Designing a nanobody against a TIGR04076 family protein

The target is a bacterial protein of the TIGR04076 family, possibly a single domain of it. The binder is a 126-residue nanobody (VHH).

Target sequence: MHSLETLVEHAVQVEGVRKSDVRSGDWVLVDTRNSLYSIYVLGGGLYSVSGGWFDRKGLAPATLTINGCTWGGRAIKADMVAAPGLCLEFGNDIVTTRIQRIRLIRGRAGGRKPH

Starting binder sequence: QVQLVESGGGLVQPGGSLRLSCVASGFPPNDDVMIGTGWFRQAPGKEREGLSRIDDFDGRVTSYSDSVKGRFTISRDNAKNTVYLQMNSLKPEDTAVYYCARGPGRSLGVSDDDYWGQGTQVTVSS

Residues are numbered sequentially along each chain, not by an antibody scheme. The target site consists mostly of loops, including T32 to S35, W71 to G73 and N92 to R98. W53, R56 and K57 are helical, while Y37 and C87 lie in strands.

All structures and binding changes here are computed predictions, not measurements. Each variant is made from and compared with the template, the best design so far, which is initially the starting binder.

1. Does D32E in CDR1 hurt binding? Prediction: Yes, it hurts. In the template, binder D32 hydrogen-bonds to target S35 and the backbones of W53 and T97, and forms a salt bridge with R56. The variant cannot be placed reliably on the target. Glutamate keeps the charge but adds a methylene, so the extra length probably fits poorly. The template stays.

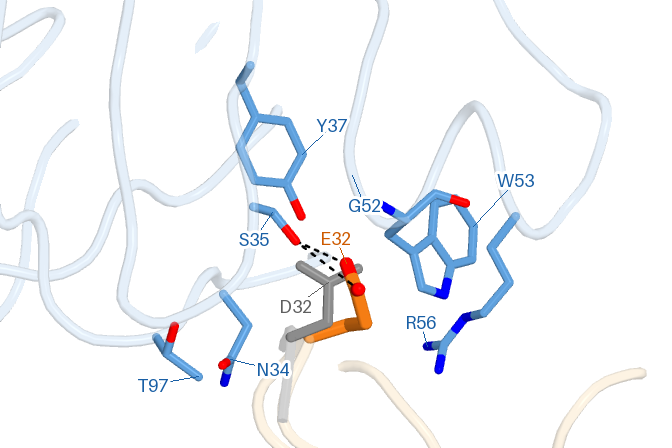
D32E, with the old side chain in gray, the new one in orange, and target residues including S35, W53, R56 and T97 in blue. These views use one predicted model apiece and draw its polar contacts as dashes; the text follows the consensus of the predictions, so the two can differ.

2. Does a variant with M34I in CDR1, R60G in CDR2 and G105S in CDR3 retain, exceed or fall short of the template's binding? Prediction: It roughly retains it. Binder I34 keeps methionine's backbone hydrogen bond and packing with target V95. Positions 34 and 60 both lose contact with target G72, but binder F57 now rests there, perhaps compensating. S105 finds no lasting partner. None of these substitutions is kept.

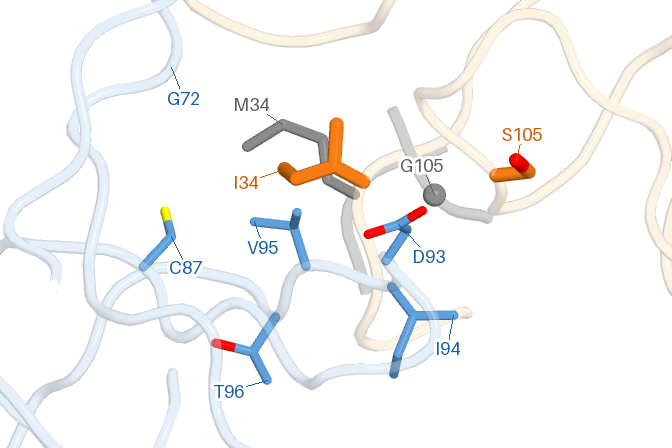
M34I and G105S, with target G72, D93, I94 and V95.

3. Is D32Y, together with F57N in CDR2, likely to strengthen binding? Prediction: No, it probably weakens it. Binder F57 only grazes target R98 in the template, whereas D32 sits in a polar network that a bulky, neutral ring could disrupt. The variant has no dependable modelled position, and the two effects cannot be separated. Both substitutions are dropped.

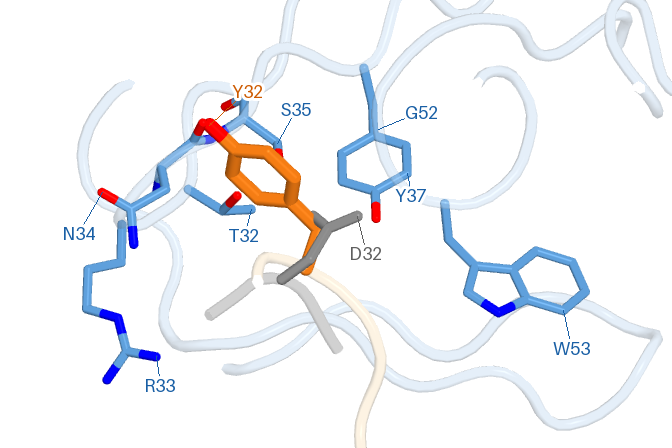
D32Y laid onto the template's pose, with target S35, Y37, G52 and W53.

4. What does D32T do to binding? Prediction: It weakens binding. Threonine is small and polar, but it is branched and cannot replace aspartate's salt bridge with target R56. Either difference could matter, and no clear binding geometry emerges to decide between them. The template keeps D32.

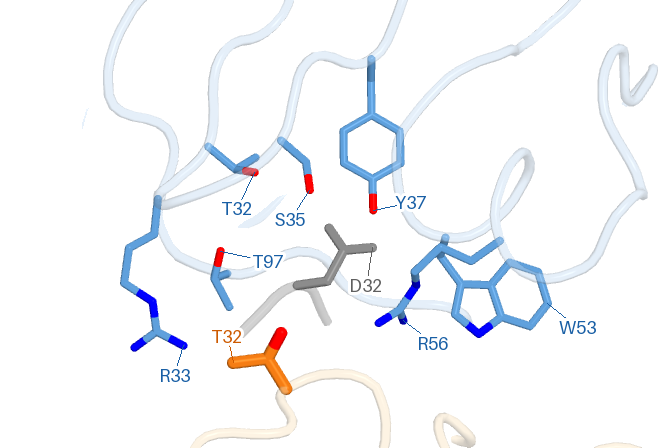
D32T laid onto the template's pose, with target S35, W53, R56 and T97.

5. What do M34I, R60L and G105R do to affinity for the target? Prediction: They raise it. Binder I34 still holds target V95, and L60 lies against G73 as well as G72. Where G105 hardly reached target D93, R105 hydrogen-bonds to the N92 backbone, although binder R106 loses its bond to the target G73 backbone. Variant 2 also carries M34I, so the difference points to L60, R105 or both. Leucine plausibly suits the exposed glycine surface, and arginine has the reach to find a backbone carbonyl. This variant becomes the template.

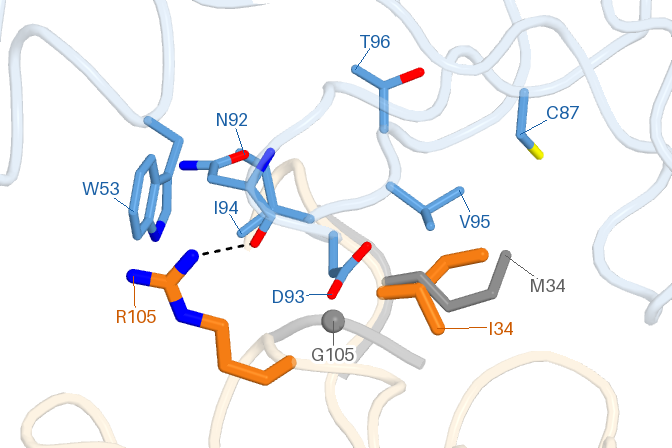
M34I and G105R, with target N92, D93, I94 and V95.

6. If you try D58Q in CDR2 with R106N in CDR3, what outcome would you anticipate? Prediction: An improvement. In the template, binder D58 forms a salt bridge with target R98, while R106 pairs with target E89 and leans on V95. All of these contacts go, and N106 makes no persistent replacement. Instead, Q58 hydrogen-bonds to the target W71 backbone, and the backbone of binder V61 bonds to target R74. Exposed salt bridges often contribute little because water competes for the charges, which may explain the trade. Both substitutions enter the template.

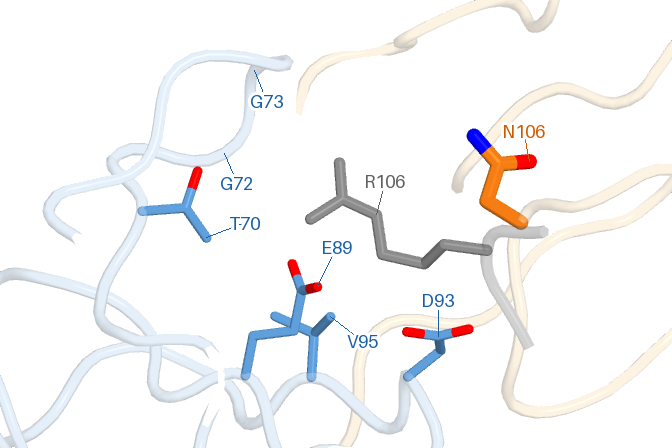
R106N, with target G73, E89 and V95.

7. Do D55I and F57V in CDR2 hurt binding? Prediction: Yes, they hurt. Binder I55 settles against target G72, which aspartate only brushed. V57 keeps phenylalanine's contacts with target G72 and C87 but exchanges R98 for W71. Elsewhere, binder Q58 loses its bond to target W71, and binder D32 loses its bonds to target T32 and T97. These losses may outweigh the new contacts, which include D32 with target Y37 and W53. The template is unchanged.

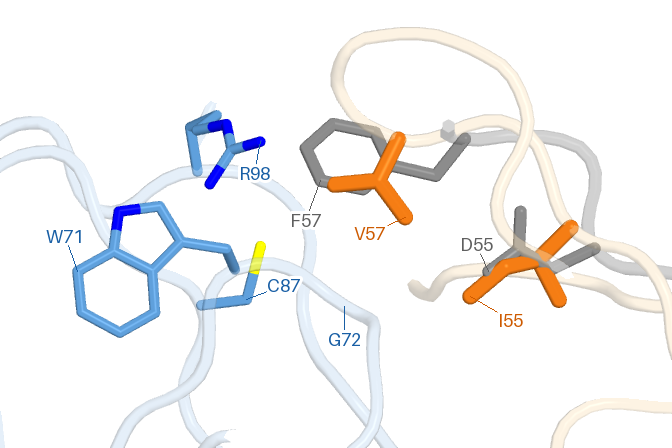
D55I and F57V, with target W71, G72, C87 and R98.

8. Does the F57S variant retain, exceed or fall short of the template's binding? Prediction: It retains about the same binding. Serine gives up the ring's packing against target G72, C87 and R98. Among other shifts, binder L60 moves from target R74 to G72, and binder S63 meets R74. The ring therefore seems dispensable, suggesting that variant 7 suffers from its new side chains more than from losing phenylalanine. The template keeps F57.

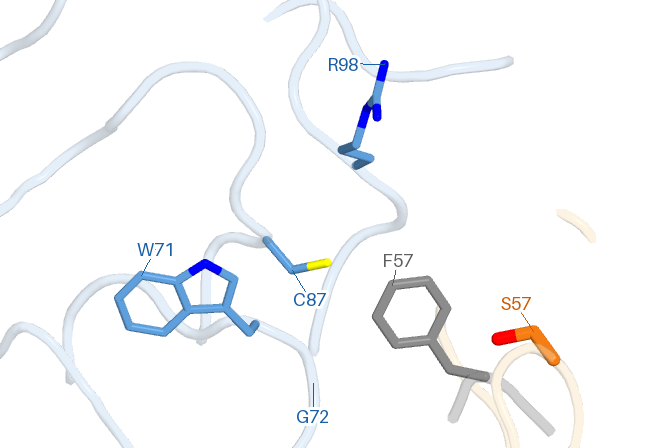
F57S, with target W71, G72, C87 and R98.

9. Is V33I in CDR1, combined with F57D and R105S, likely to strengthen binding? Prediction: No, it probably weakens it greatly. In the template, binder V33 nestles against target W53, I94 and V95, while R105 bonds to target N92 and lies along D93 and I94. The variant finds no convincing placement. Serine may be too short to replace arginine, and aspartate may be unwelcome where F57 packs, but no single substitution can be blamed. None is carried forward.

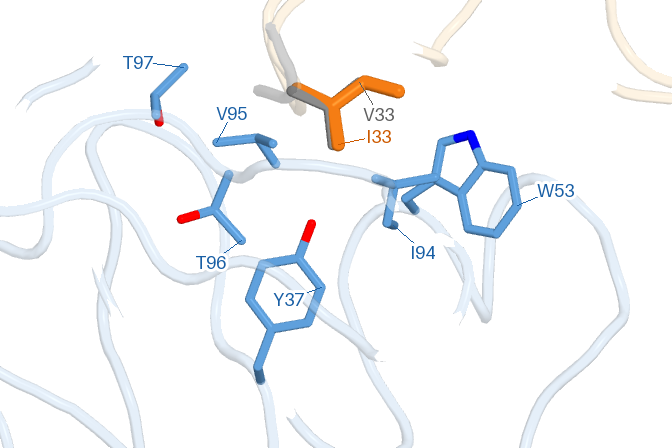
V33I, with target W53, I94 and V95.

10. What do L60D and R105H do to binding? Prediction: They weaken it sharply. Binder L60 rests on target G73 and R74 in the template, so aspartate puts a charge in place of nonpolar packing. Histidine lacks arginine's reach toward target N92 and is usually neutral. Either could be costly, though the modelled complex is too uncertain to show new contacts. The template stays.

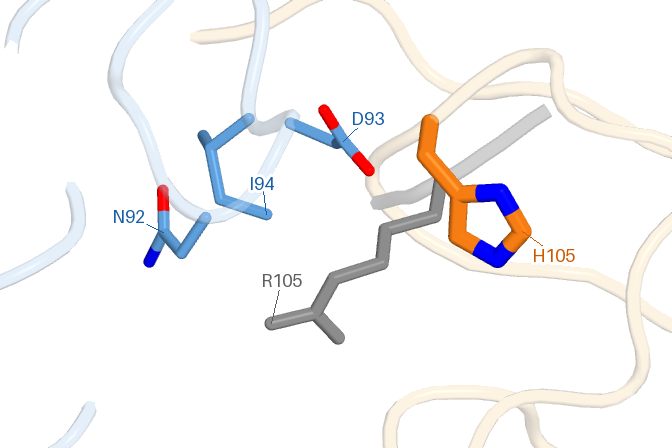
R105H, with target N92, D93 and I94.

11. What do D32Q, V61E in CDR2 and R105P do to affinity? Prediction: They lower it greatly. In this template, binder D32 hydrogen-bonds to target T32, S35, Y37 and the T97 backbone. Glutamine is longer and uncharged, and proline cannot reproduce the bond from R105 to target N92. Binder V61 meets target R74 through its backbone, so glutamate's effect is harder to judge. With no trustworthy pose, the cause remains open, and the variant is set aside.

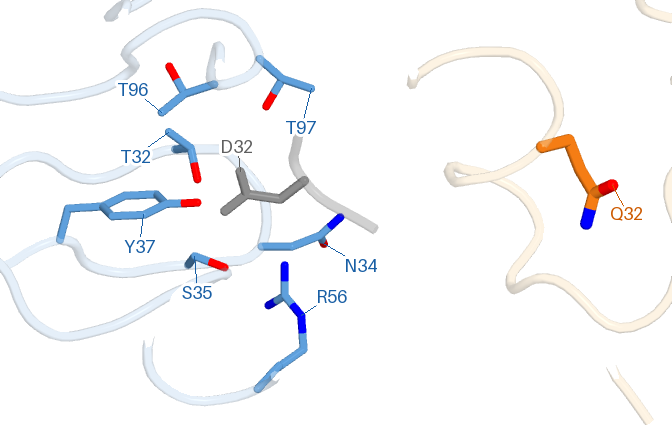
D32Q laid onto the template's pose, with target T32, S35, Y37 and T97.

12. If you try D32E on the current template, what would you anticipate for binding? Prediction: A decline. Binder E32 reaches target R56 for a salt bridge and bonds to Y37 through its backbone, but gives up the bonds to target T32, S35 and T97. Binder D31 loses its own bridge to R56 while gaining a bond to target N34. As in variant 1, the longer acid seems to fit less well. D32 remains.

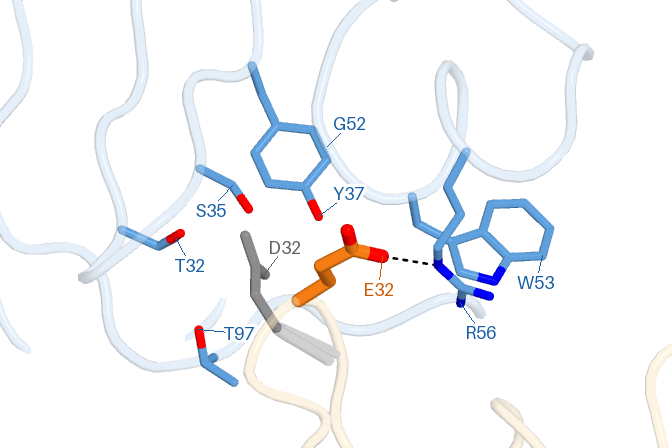
D32E, with target T32, S35, Y37, R56 and T97.

13. Does D32N hurt binding? Prediction: Yes, severely. Asparagine is nearly aspartate's size, and binder N32 still bonds to target S35 and, through its backbone, Y37 and T97. It loses target T32 and picks up G52. These modest changes do not fully explain so large a drop, but the missing negative charge near target R56 may contribute. The template is unchanged.

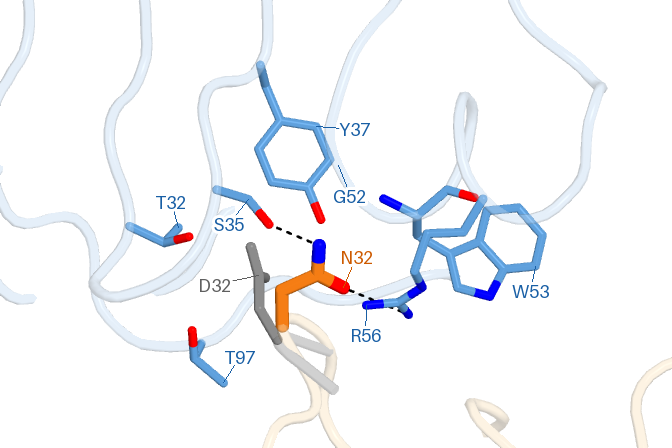
D32N, with target T32, S35, Y37, G52 and T97.

14. Does the I34F variant retain, exceed or fall short of the template's binding? Prediction: It falls far short. Binder I34 packs against target V95 and pairs with its backbone, whereas the variant has no well-defined docking position. Since methionine and isoleucine both support that pairing, a rigid aromatic ring may be too bulky to let the backbones meet. I34 stays.

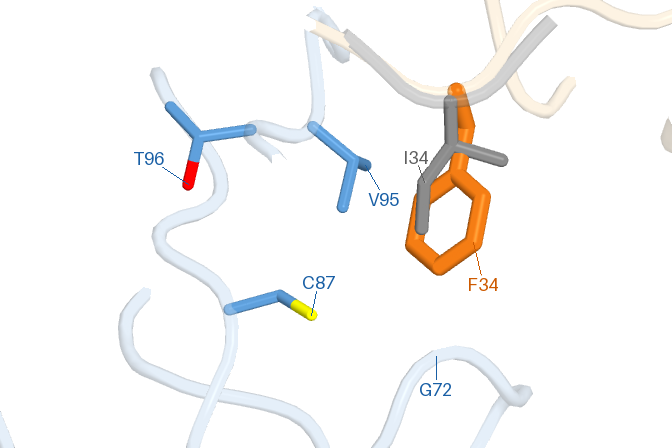
I34F, with target G72, C87, V95 and T96.

15. Is V33I alone likely to strengthen binding? Prediction: Yes, likely. Binder I33 touches the same target residues as valine: W53, I94 and V95. Its extra carbon may fill this hydrophobic patch more snugly. The loss in variant 9 thus probably arises from F57D, R105S or the combination. This variant becomes the template.

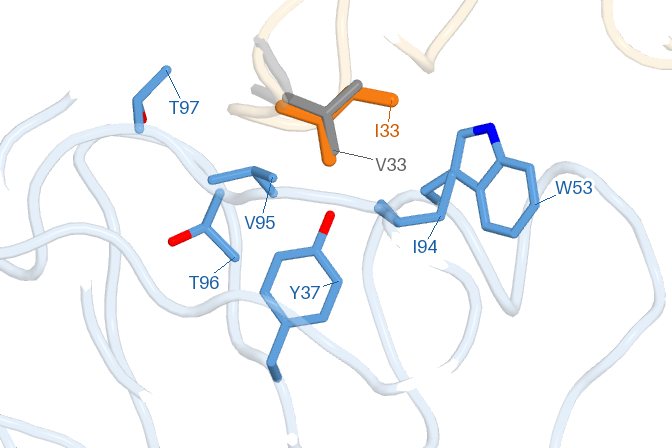
V33I, with target Y37, W53, I94 and V95.

The best design overall is variant 15, which carries V33I, M34I, D58Q, R60L, G105R and R106N. It is predicted to bind far better than the starting binder, with moderate confidence in the modelled interface.

Final binder sequence: QVQLVESGGGLVQPGGSLRLSCVASGFPPNDDIIIGTGWFRQAPGKEREGLSRIDDFQGLVTSYSDSVKGRFTISRDNAKNTVYLQMNSLKPEDTAVYYCARGPRNSLGVSDDDYWGQGTQVTVSS

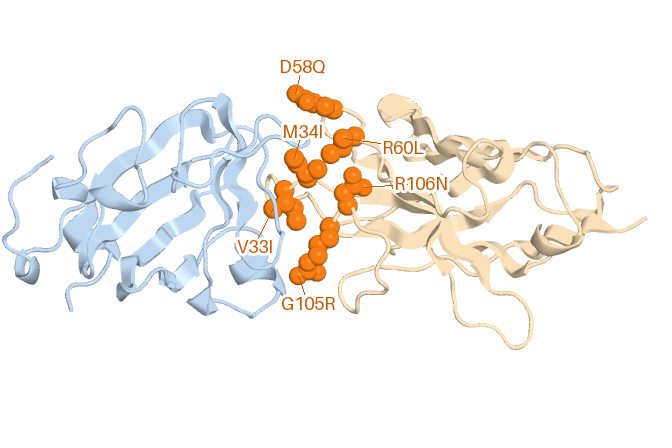
The whole final complex, with the target in pale blue, the binder in pale orange, and side chains that differ from the start as orange spheres.

The predictions favor a binder anchored by CDR1. They prefer aspartate at position 32, against the target's T32 to S35 loop, and isoleucine over valine at 33, against target W53, I94 and V95. Position 34 suits a nonaromatic hydrophobic residue whose backbone pairs with target V95. Binder D31 supplies the salt bridge to target R56, and P104 and D113 rest against target W53, although these positions are untested.

Around this anchor, the predictions favor binder L60 by target G73 together with R105 along target N92 to I94. They also favor neutral Q58 and N106 over the original charged residues, though the evidence supports each pair only jointly. Position 57 tolerates serine despite the lost packing. The changes to avoid are replacing D32, even with a close relative, putting phenylalanine at 34, and combining D55I with F57V. Combinations that remove R105 while adding an acid to CDR2 are also all predicted to bind far worse.